# A nanobody against a MoaD/ThiS family protein: review of the interface

The target is a MoaD/ThiS family protein from a Bacillota bacterium. The nanobody covers a surface of strands, loops and helical segments, where exposed phenylalanines, leucines and a proline lie among polar and charged side chains.

Target sequence: MRVRFFFFLKEAAGTDEVLIPAGSAPCLRALVQVLQDRFGERLARQIVTEDGEIRRDINILVNGRNVQFLEGADTKLDDDDTISFLSPVAGG

Starting nanobody sequence: QVQLQESGGGLVQAGGSLRLSCAVSGITFSLYWMYWYRQAPGKQRELVAIIADDGEIMYADSAKGRFTISRDNTKNTVYLQMDNLKPEDTAVYYCNAQRDGVHYWGQGTQVTVSS

Here is the predicted structure of the unmutated complex.
Amino acid sequence: MRVRFFFFLKEAAGTDEVLIPAGSAPCLRALVQVLQDRFGERLARQIVTEDGEIRRDINILVNGRNVQFLEGADTKLDDDDTISFLSPVAGG
Amino acid sequence: QVQLQESGGGLVQAGGSLRLSCAVSGITFSLYWMYWYRQAPGKQRELVAIIADDGEIMYADSAKGRFTISRDNTKNTVYLQMDNLKPEDTAVYYCNAQRDGVHYWGQGTQVTVSS
């Protein structure tokens, strides 16, 4: 699974791309937890609220399709998917 | 009232070019991130390109090298120049404006690429 970070999220993650091992994240919610564990609070604060919900001001794409048109955090992920995280504002 | 009005779509032969425009009213355009999405028949709406309020750009892989997004803040307009068009580019193209968690959408313009 390929995960890409764009705009401000590149700086928060310290990289523009990471490979996630097969079988690590069957859905977007699980992927977000994996990314929290790997990259820490600097990235997590830009992706999730204090309540653990995905922030409404970011866009998350599964193979170019925004999860708002899919199943949101419950969107199923395959091991060959490319997941893109986009933040339109810095620190917002 | 916020309005996004796409134009410039139409029928074009493969290898041809089109320039889409999206005129925006009812917001402070320069503060918004602008997006182009497209939706082919029977498929989910997919991202094409993004231009941030500061001019930073991102393209989907399908658009890289063929499409160019730009904005003119004096005309409150975002553009999509589409070159070397292919039949798989056939879709309704949607303009989208975002600030924070708020999105505004246009009604779309049809692009049809014939072989």

Numbering is sequential along each chain, with no antibody scheme applied. All structures, and the effect of every substitution, are computed rather than measured.

In the starting design, binder Trp33 of CDR1 and Ile50, Glu56 and Met58 of CDR2 gather around target Phe7. Binder Tyr35 and Gln98 hydrogen-bond to target Asn59. The framework also takes part: its Arg45 and Trp105 lie against target Phe69, and its Asp61 pairs with target Arg4. Each mutant is made from, and compared with, the best design so far, called the template.

## CDR2 and target Phe7

The I50V mutant is predicted to bind the target more avidly than the starting template. Binder residue 50 loses a methyl group but still rests against target Phe7, and a salt bridge appears between binder Glu56 and target Lys10. The smaller side chain may let CDR2 settle a little differently around the ring. This mutant becomes the template.

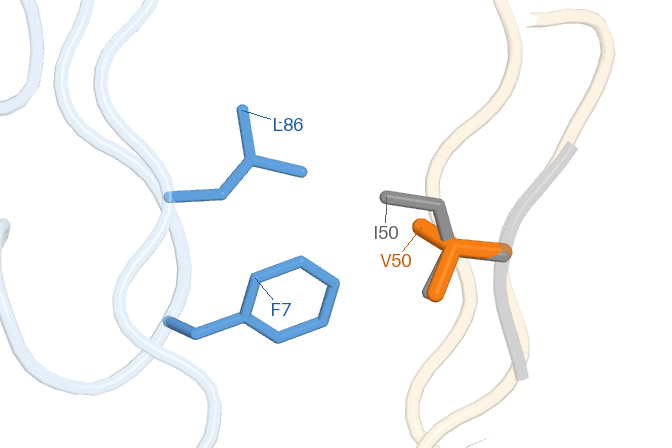
I50V beside target Phe7 and Leu86, with the old side chain in gray, the new one in orange and target residues in blue. Throughout, dashed lines are the polar contacts of just the one model drawn; the text goes by what most predictions agree on, which may be fewer bonds.

M58Y is a large predicted loss for binding. Binder Met58 lies across target Phe6 and Phe7, whereas the mutant cannot be placed reliably on the target, so its contacts are unknown. A flexible methionine may adapt to the two rings more readily than a rigid tyrosine does in this template.

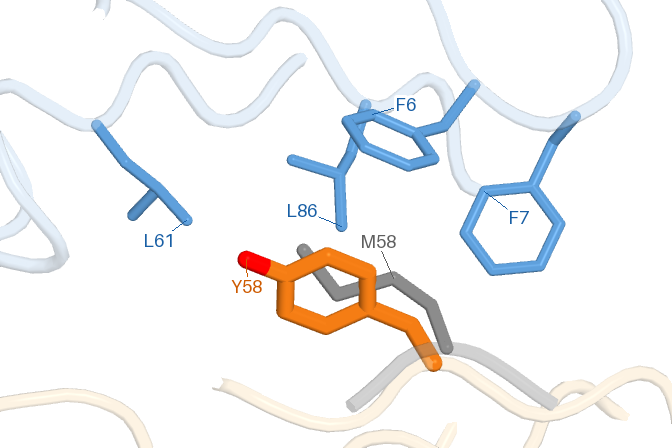
M58Y with target Phe6, Phe7, Leu61 and Leu86.

Consider E56I, which is expected to worsen binding severely. Binder Glu56 touches target Phe7 and offers its carboxylate to target Lys10. Isoleucine is uncharged and branches close to the backbone, and the mutant has no dependable bound structure. Either polarity or shape could be responsible.

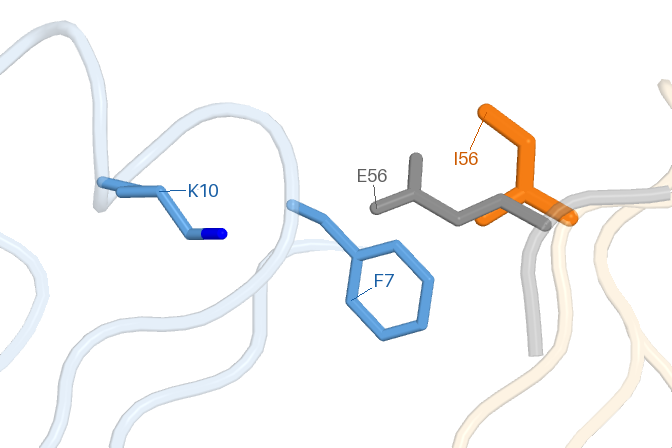
E56I with target Phe7 and Lys10.

## The CDRs across target Asp57, Asn59 and Phe7

If D100Y is made in CDR3, predicted binding is essentially untouched. Binder Asp100 only grazes target Asp57, and tyrosine similarly skims Asp57 and Pro88, as befits a position at the rim. The bridge from binder Glu56 to target Lys10 disappears without evident net cost, which suggests that its loss alone does not explain E56I. The template keeps Asp100.

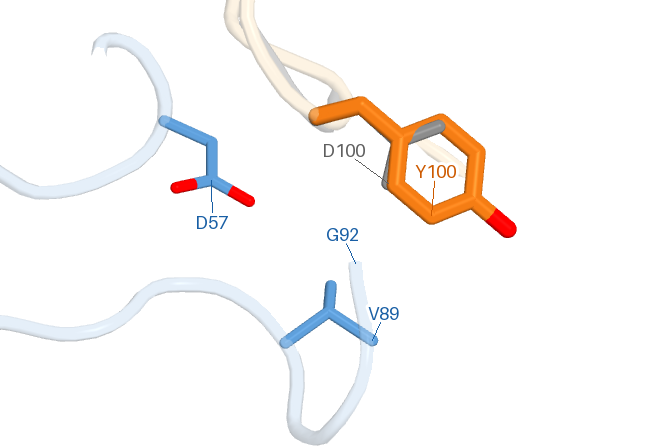
D100Y with target Asp57, Val89 and Gly92.

Once Y35R and G101T are made, the binder is expected to grip the target far more loosely than the template does. Binder Tyr35 hydrogen-bonds to target Asn59, and Gly101 of CDR3 brushes target Arg56 and Asp57. No credible complex emerges for the mutant. A long, charged arginine may be hard to accommodate at position 35, although this pair does not separate the two substitutions.

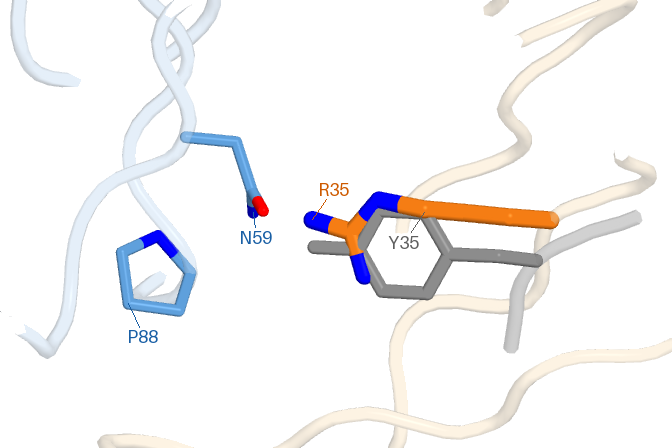
Y35R with target Asn59 and Pro88.

Modelling estimates that Q98M with H103N diminishes binding. In CDR3, Gln98 hydrogen-bonds to target Asn59 and the backbone of Asp57; methionine lies along target Asp57, Ile58 and Asn59 but makes neither bond. Binder His103 lightly touches target Asn59 and Gln68, while asparagine finds no lasting partner. Binder Tyr35 gains packing against target Asn59. Trading hydrogen bonds for packing plausibly suits this polar patch poorly, though H103N may share the cost.

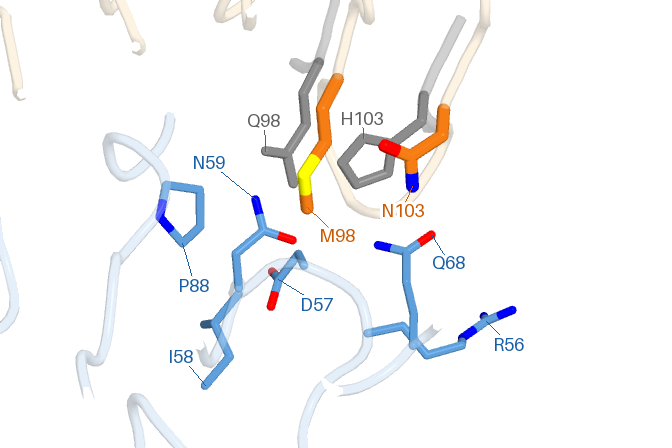
Q98M and H103N with target Arg56, Asp57, Ile58, Asn59, Gln68 and Pro88.

The mutant carrying E56L and M58Q is predicted to bind much less avidly than the template. Leucine removes the charge facing target Lys10, and glutamine puts a polar amide where methionine covers target Phe6 and Phe7. Both look like chemical mismatches, but the mutant's placement is too uncertain to show which matters.

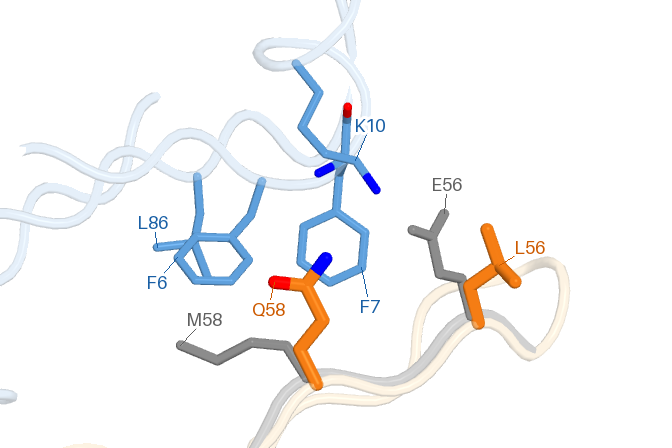
M58Q and E56L, superimposed on the template's pose, with target Phe6, Phe7, Lys10 and Leu86.

D100P is a computed loss for binding. Proline exchanges aspartate's glancing contact with target Asp57 for a firmer one with target Val89, while binder Gln98 loses its hydrogen bond to the target Asp57 backbone. Because proline restricts the main chain, it may bend CDR3 into a less suitable shape.

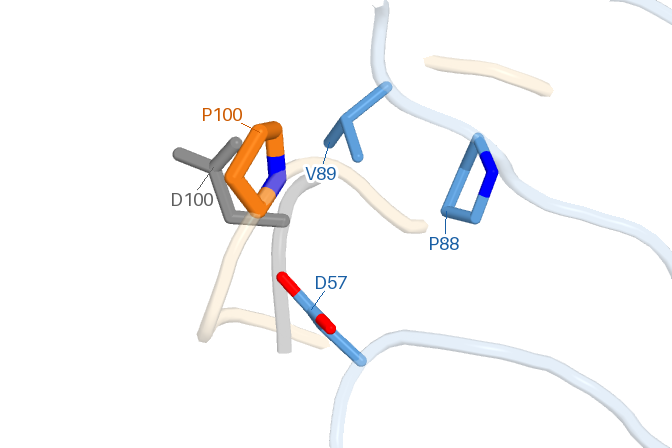
D100P with target Asp57, Pro88 and Val89.

Consider Y35S, V50T, D53S and G101T, which together are predicted to improve binding. Binder Ser35 gives up tyrosine's hydrogen bond to target Asn59. Thr50 only skims target Phe7 and Leu86, where valine sits firmly on Phe7, and binder residue 53 has no stable contact before or after. Thr101 presses against target Arg56 and Asp57, which glycine hardly reaches. Elsewhere, binder Trp33 and Met58 both gain contact with target Leu86, and Gln98 loses its bond to the target backbone.

Less bulk at position 35 may let the hydrophobic surfaces close up while Thr101 extends the interface, but no single substitution can be credited. Since G101T is tolerated here, Y35R is the likelier cause of the earlier loss involving both. All four substitutions enter the template.

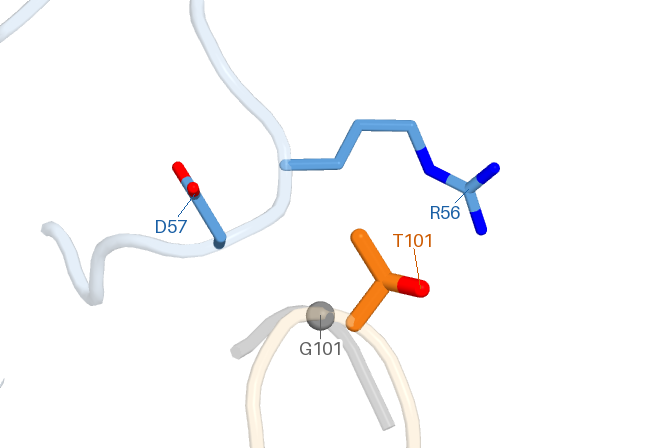
G101T with target Arg56 and Asp57.

## CDR2, CDR3 and the target's loops

If A52P is made in CDR2, binding is expected to be compromised. Binder Ala52 makes only faint contact with target Phe7 and Pro88, and proline sits closely against both. The contacts do not explain the loss; backbone strain is one possibility.

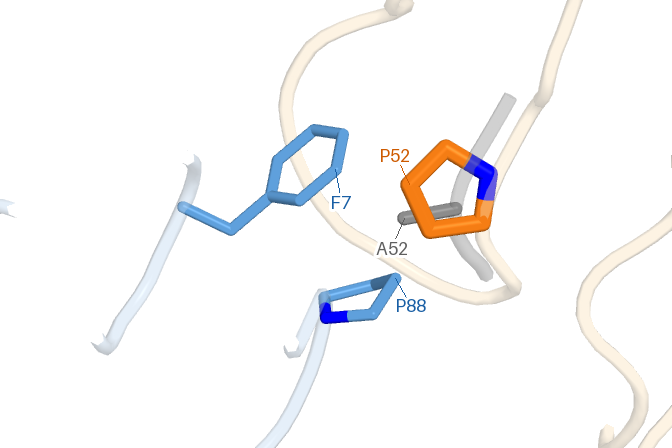
A52P with target Phe7 and Pro88.

With E56F and Q98D in place, the binder is predicted to hold the target far more loosely than the template does. Phenylalanine cannot reproduce binder Glu56's salt bridge to target Lys10. Aspartate is shorter than Gln98, which reaches target Asn59, and would bring negative charge near target Asp57. These remain inferences, as the mutant has no well-defined binding position.

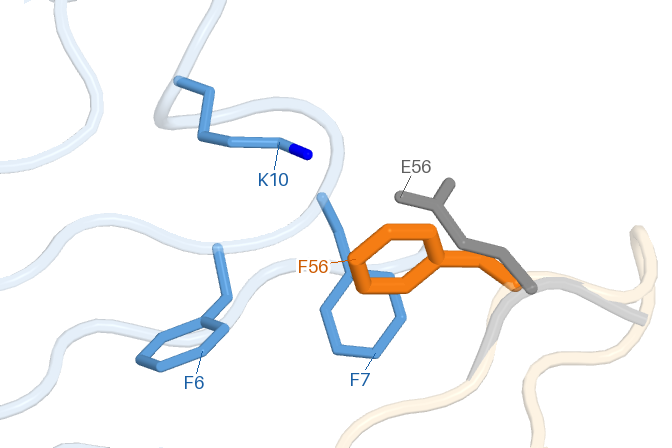
E56F, overlaid on the template's pose, with target Phe6, Phe7 and Lys10.

Modelling estimates that S53M with D100R boosts binding. Binder Met53 just reaches target Val89, where serine has no consistent contact. Arg100 replaces an aspartate that grazes target Arg56 and Asp57, and it forms a salt bridge with Asp57 despite approaching the like charge of target Arg55. Binder Trp33 loses its packing against target Ser87. The new charge pair is the most apparent explanation, though Met53 may contribute. Both substitutions are carried into the template.

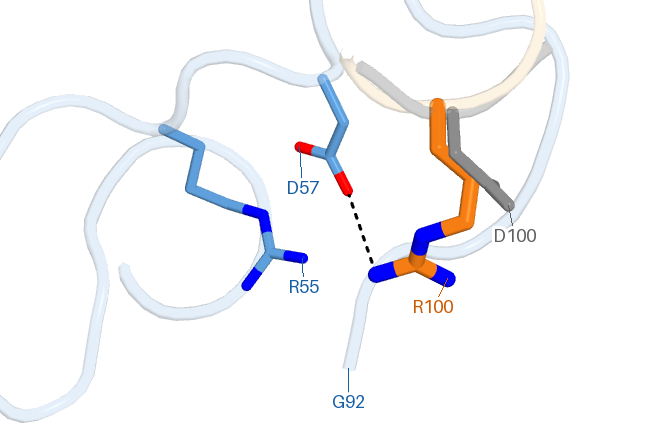
D100R with target Arg55, Asp57 and Gly92.

The mutant combining T50R, A52G, E56D and I57V is expected to bind far less avidly than the template. In this template, binder Thr50, Ala52 and Glu56 all lie against target Phe7, with Ile57 at the fringe. The substitutions introduce a bulky cation, remove a methyl contact and shorten both the acid facing target Lys10 and its neighbor. They may dismantle the seat for Phe7, but there is no trustworthy structure to confirm it.

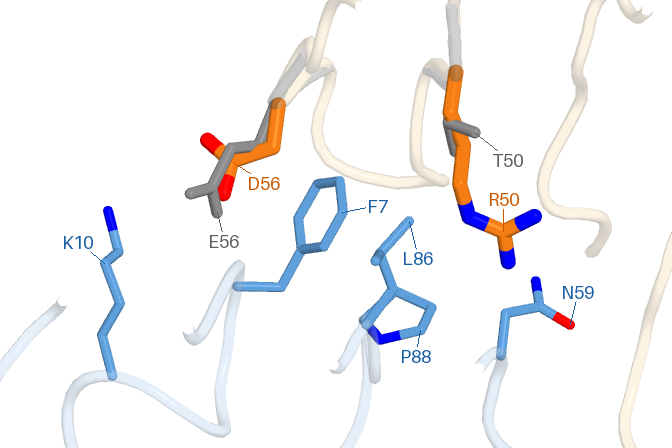
T50R and E56D, laid over the template's pose, with target Phe7, Lys10, Asn59, Leu86 and Pro88.

A52W with R100Y is a large predicted loss for binding. Binder Trp52 keeps alanine's contact with target Phe7, adds Leu86 and hydrogen-bonds to the backbone of Ser87, against which binder Trp33 also packs again. Tyr100 lies on target Val89, with no salt bridge to Asp57. The added contacts apparently cannot offset the lost charge pair, crowding at position 52, or both.

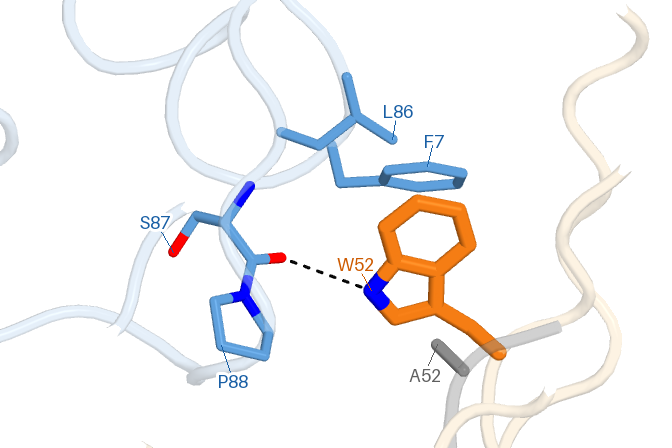
A52W with target Phe7, Leu86, Ser87 and Pro88.

Consider Q98N with R100G, which is computed to worsen binding sharply. The shorter binder Asn98 still hydrogen-bonds to target Asn59, but Gly100 merely brushes target Arg56 and Asp57. Binder Trp33 trades contact with target Asn59 for Ser87. The missing salt bridge is again a plausible cause, although a more flexible loop or the shorter reach at position 98 could also matter.

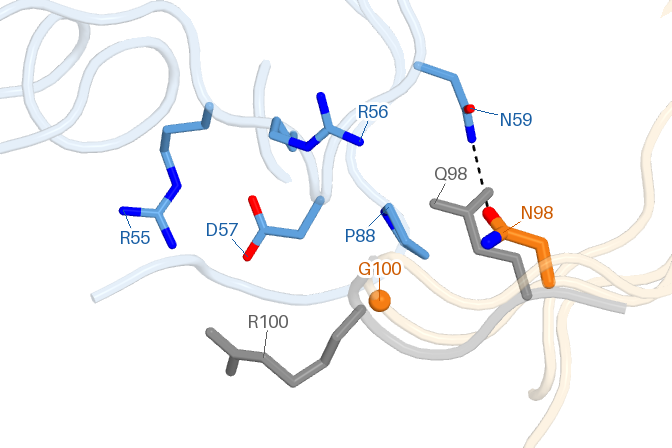
R100G and Q98N with target Arg55, Arg56, Asp57, Asn59 and Pro88.

## The hydrophobic surface from target Phe6 to Pro88

If E56Y and M58Y are made together, predicted binding is compromised. Binder Tyr56 stays on target Phe7 without a salt bridge to Lys10, and Tyr58 adds target Leu61 and Leu86 to methionine's contacts with Phe6 and Phe7. Meanwhile, binder Thr50 and Ala52 lose their packing against Phe7, suggesting that the two rings displace the rest of CDR2. The penalty is milder than that of M58Y alone in an earlier template, so tyrosine's effect there seems to depend on its surroundings.

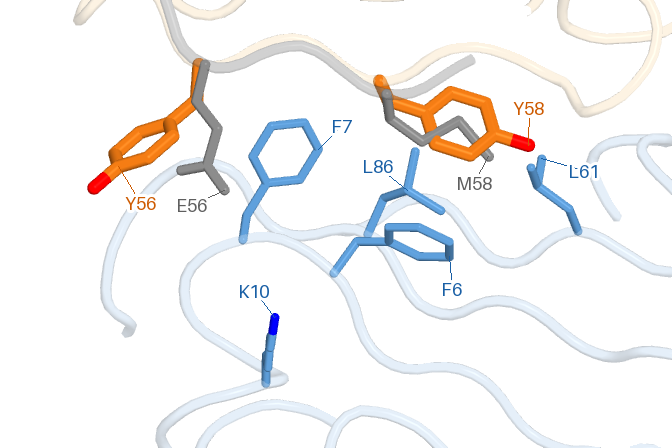
M58Y and E56Y with target Phe6, Phe7, Lys10, Leu61 and Leu86.

Once W33Y, T50I, M53D and Q98E are made, the binder's predicted grip is far looser than the template's. Binder Tyr33 retains target Phe7 and Pro88 and hydrogen-bonds to the backbone of Ser87 and Pro88, but lacks tryptophan's packing against Asn59 and Leu86. Ile50, like threonine, contacts target Phe7, while Asp53 loses the light touch on target Val89. Glu98 keeps the hydrogen bond to target Asn59 and adds contact with Pro88. The smaller ring may cover too little, or the added negative charge may be unwelcome near target Asp57; the effects cannot be separated.

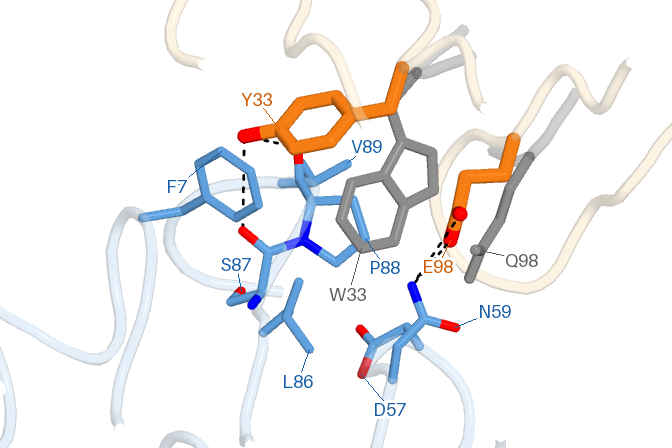
W33Y and Q98E with target Phe7, Asp57, Asn59, Leu86, Ser87, Pro88 and Val89.

## The whole interface

The best design overall is the template established by S53M and D100R. It differs from the start by Y35S, I50T, D53M, D100R and G101T, and is predicted to bind far better, with a confidently modelled interface.

Final nanobody sequence: QVQLQESGGGLVQAGGSLRLSCAVSGITFSLYWMSWYRQAPGKQRELVATIAMDGEIMYADSAKGRFTISRDNTKNTVYLQMDNLKPEDTAVYYCNAQRRTVHYWGQGTQVTVSS

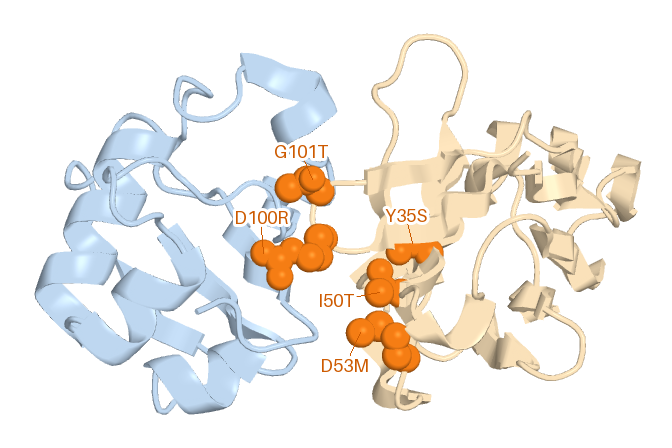
The final complex, with the target in pale blue, the binder in pale orange and side chains that differ from the start as orange spheres.

The predictions favor a binder that surrounds target Phe7 with a broad aromatic ring at Trp33, compact side chains at positions 50 and 52, a flexible hydrophobic Met58, and Glu56 reaching toward target Lys10. Every mutant that alters binder position 56 or 58 fares worse. On the polar side, they favor the neutral amide of Gln98 against target Asn59, with Arg100 and Thr101 at target Asp57. Support for these last two, as for binder Ser35 and Met53, comes only from combined substitutions, and Trp33 and Gln98 are likewise never changed alone.

The framework supplies the rest: binder Tyr37, Arg45 and Trp105 around target Phe69, Gln44 against target Arg65 and Leu70, Leu47 at target Leu61 and Gly64, and Asp61 paired with target Arg4. No substitution tests these contacts.

The predictions argue against proline at binder position 52 or 100 and, less directly, against arginine at 35 or 50, an acid at 98, and large rings in CDR2. On this surface, extra contacts are a poor trade when they come at the expense of the close fit around target Phe7 or the polar pairings at target Asp57 and Asn59.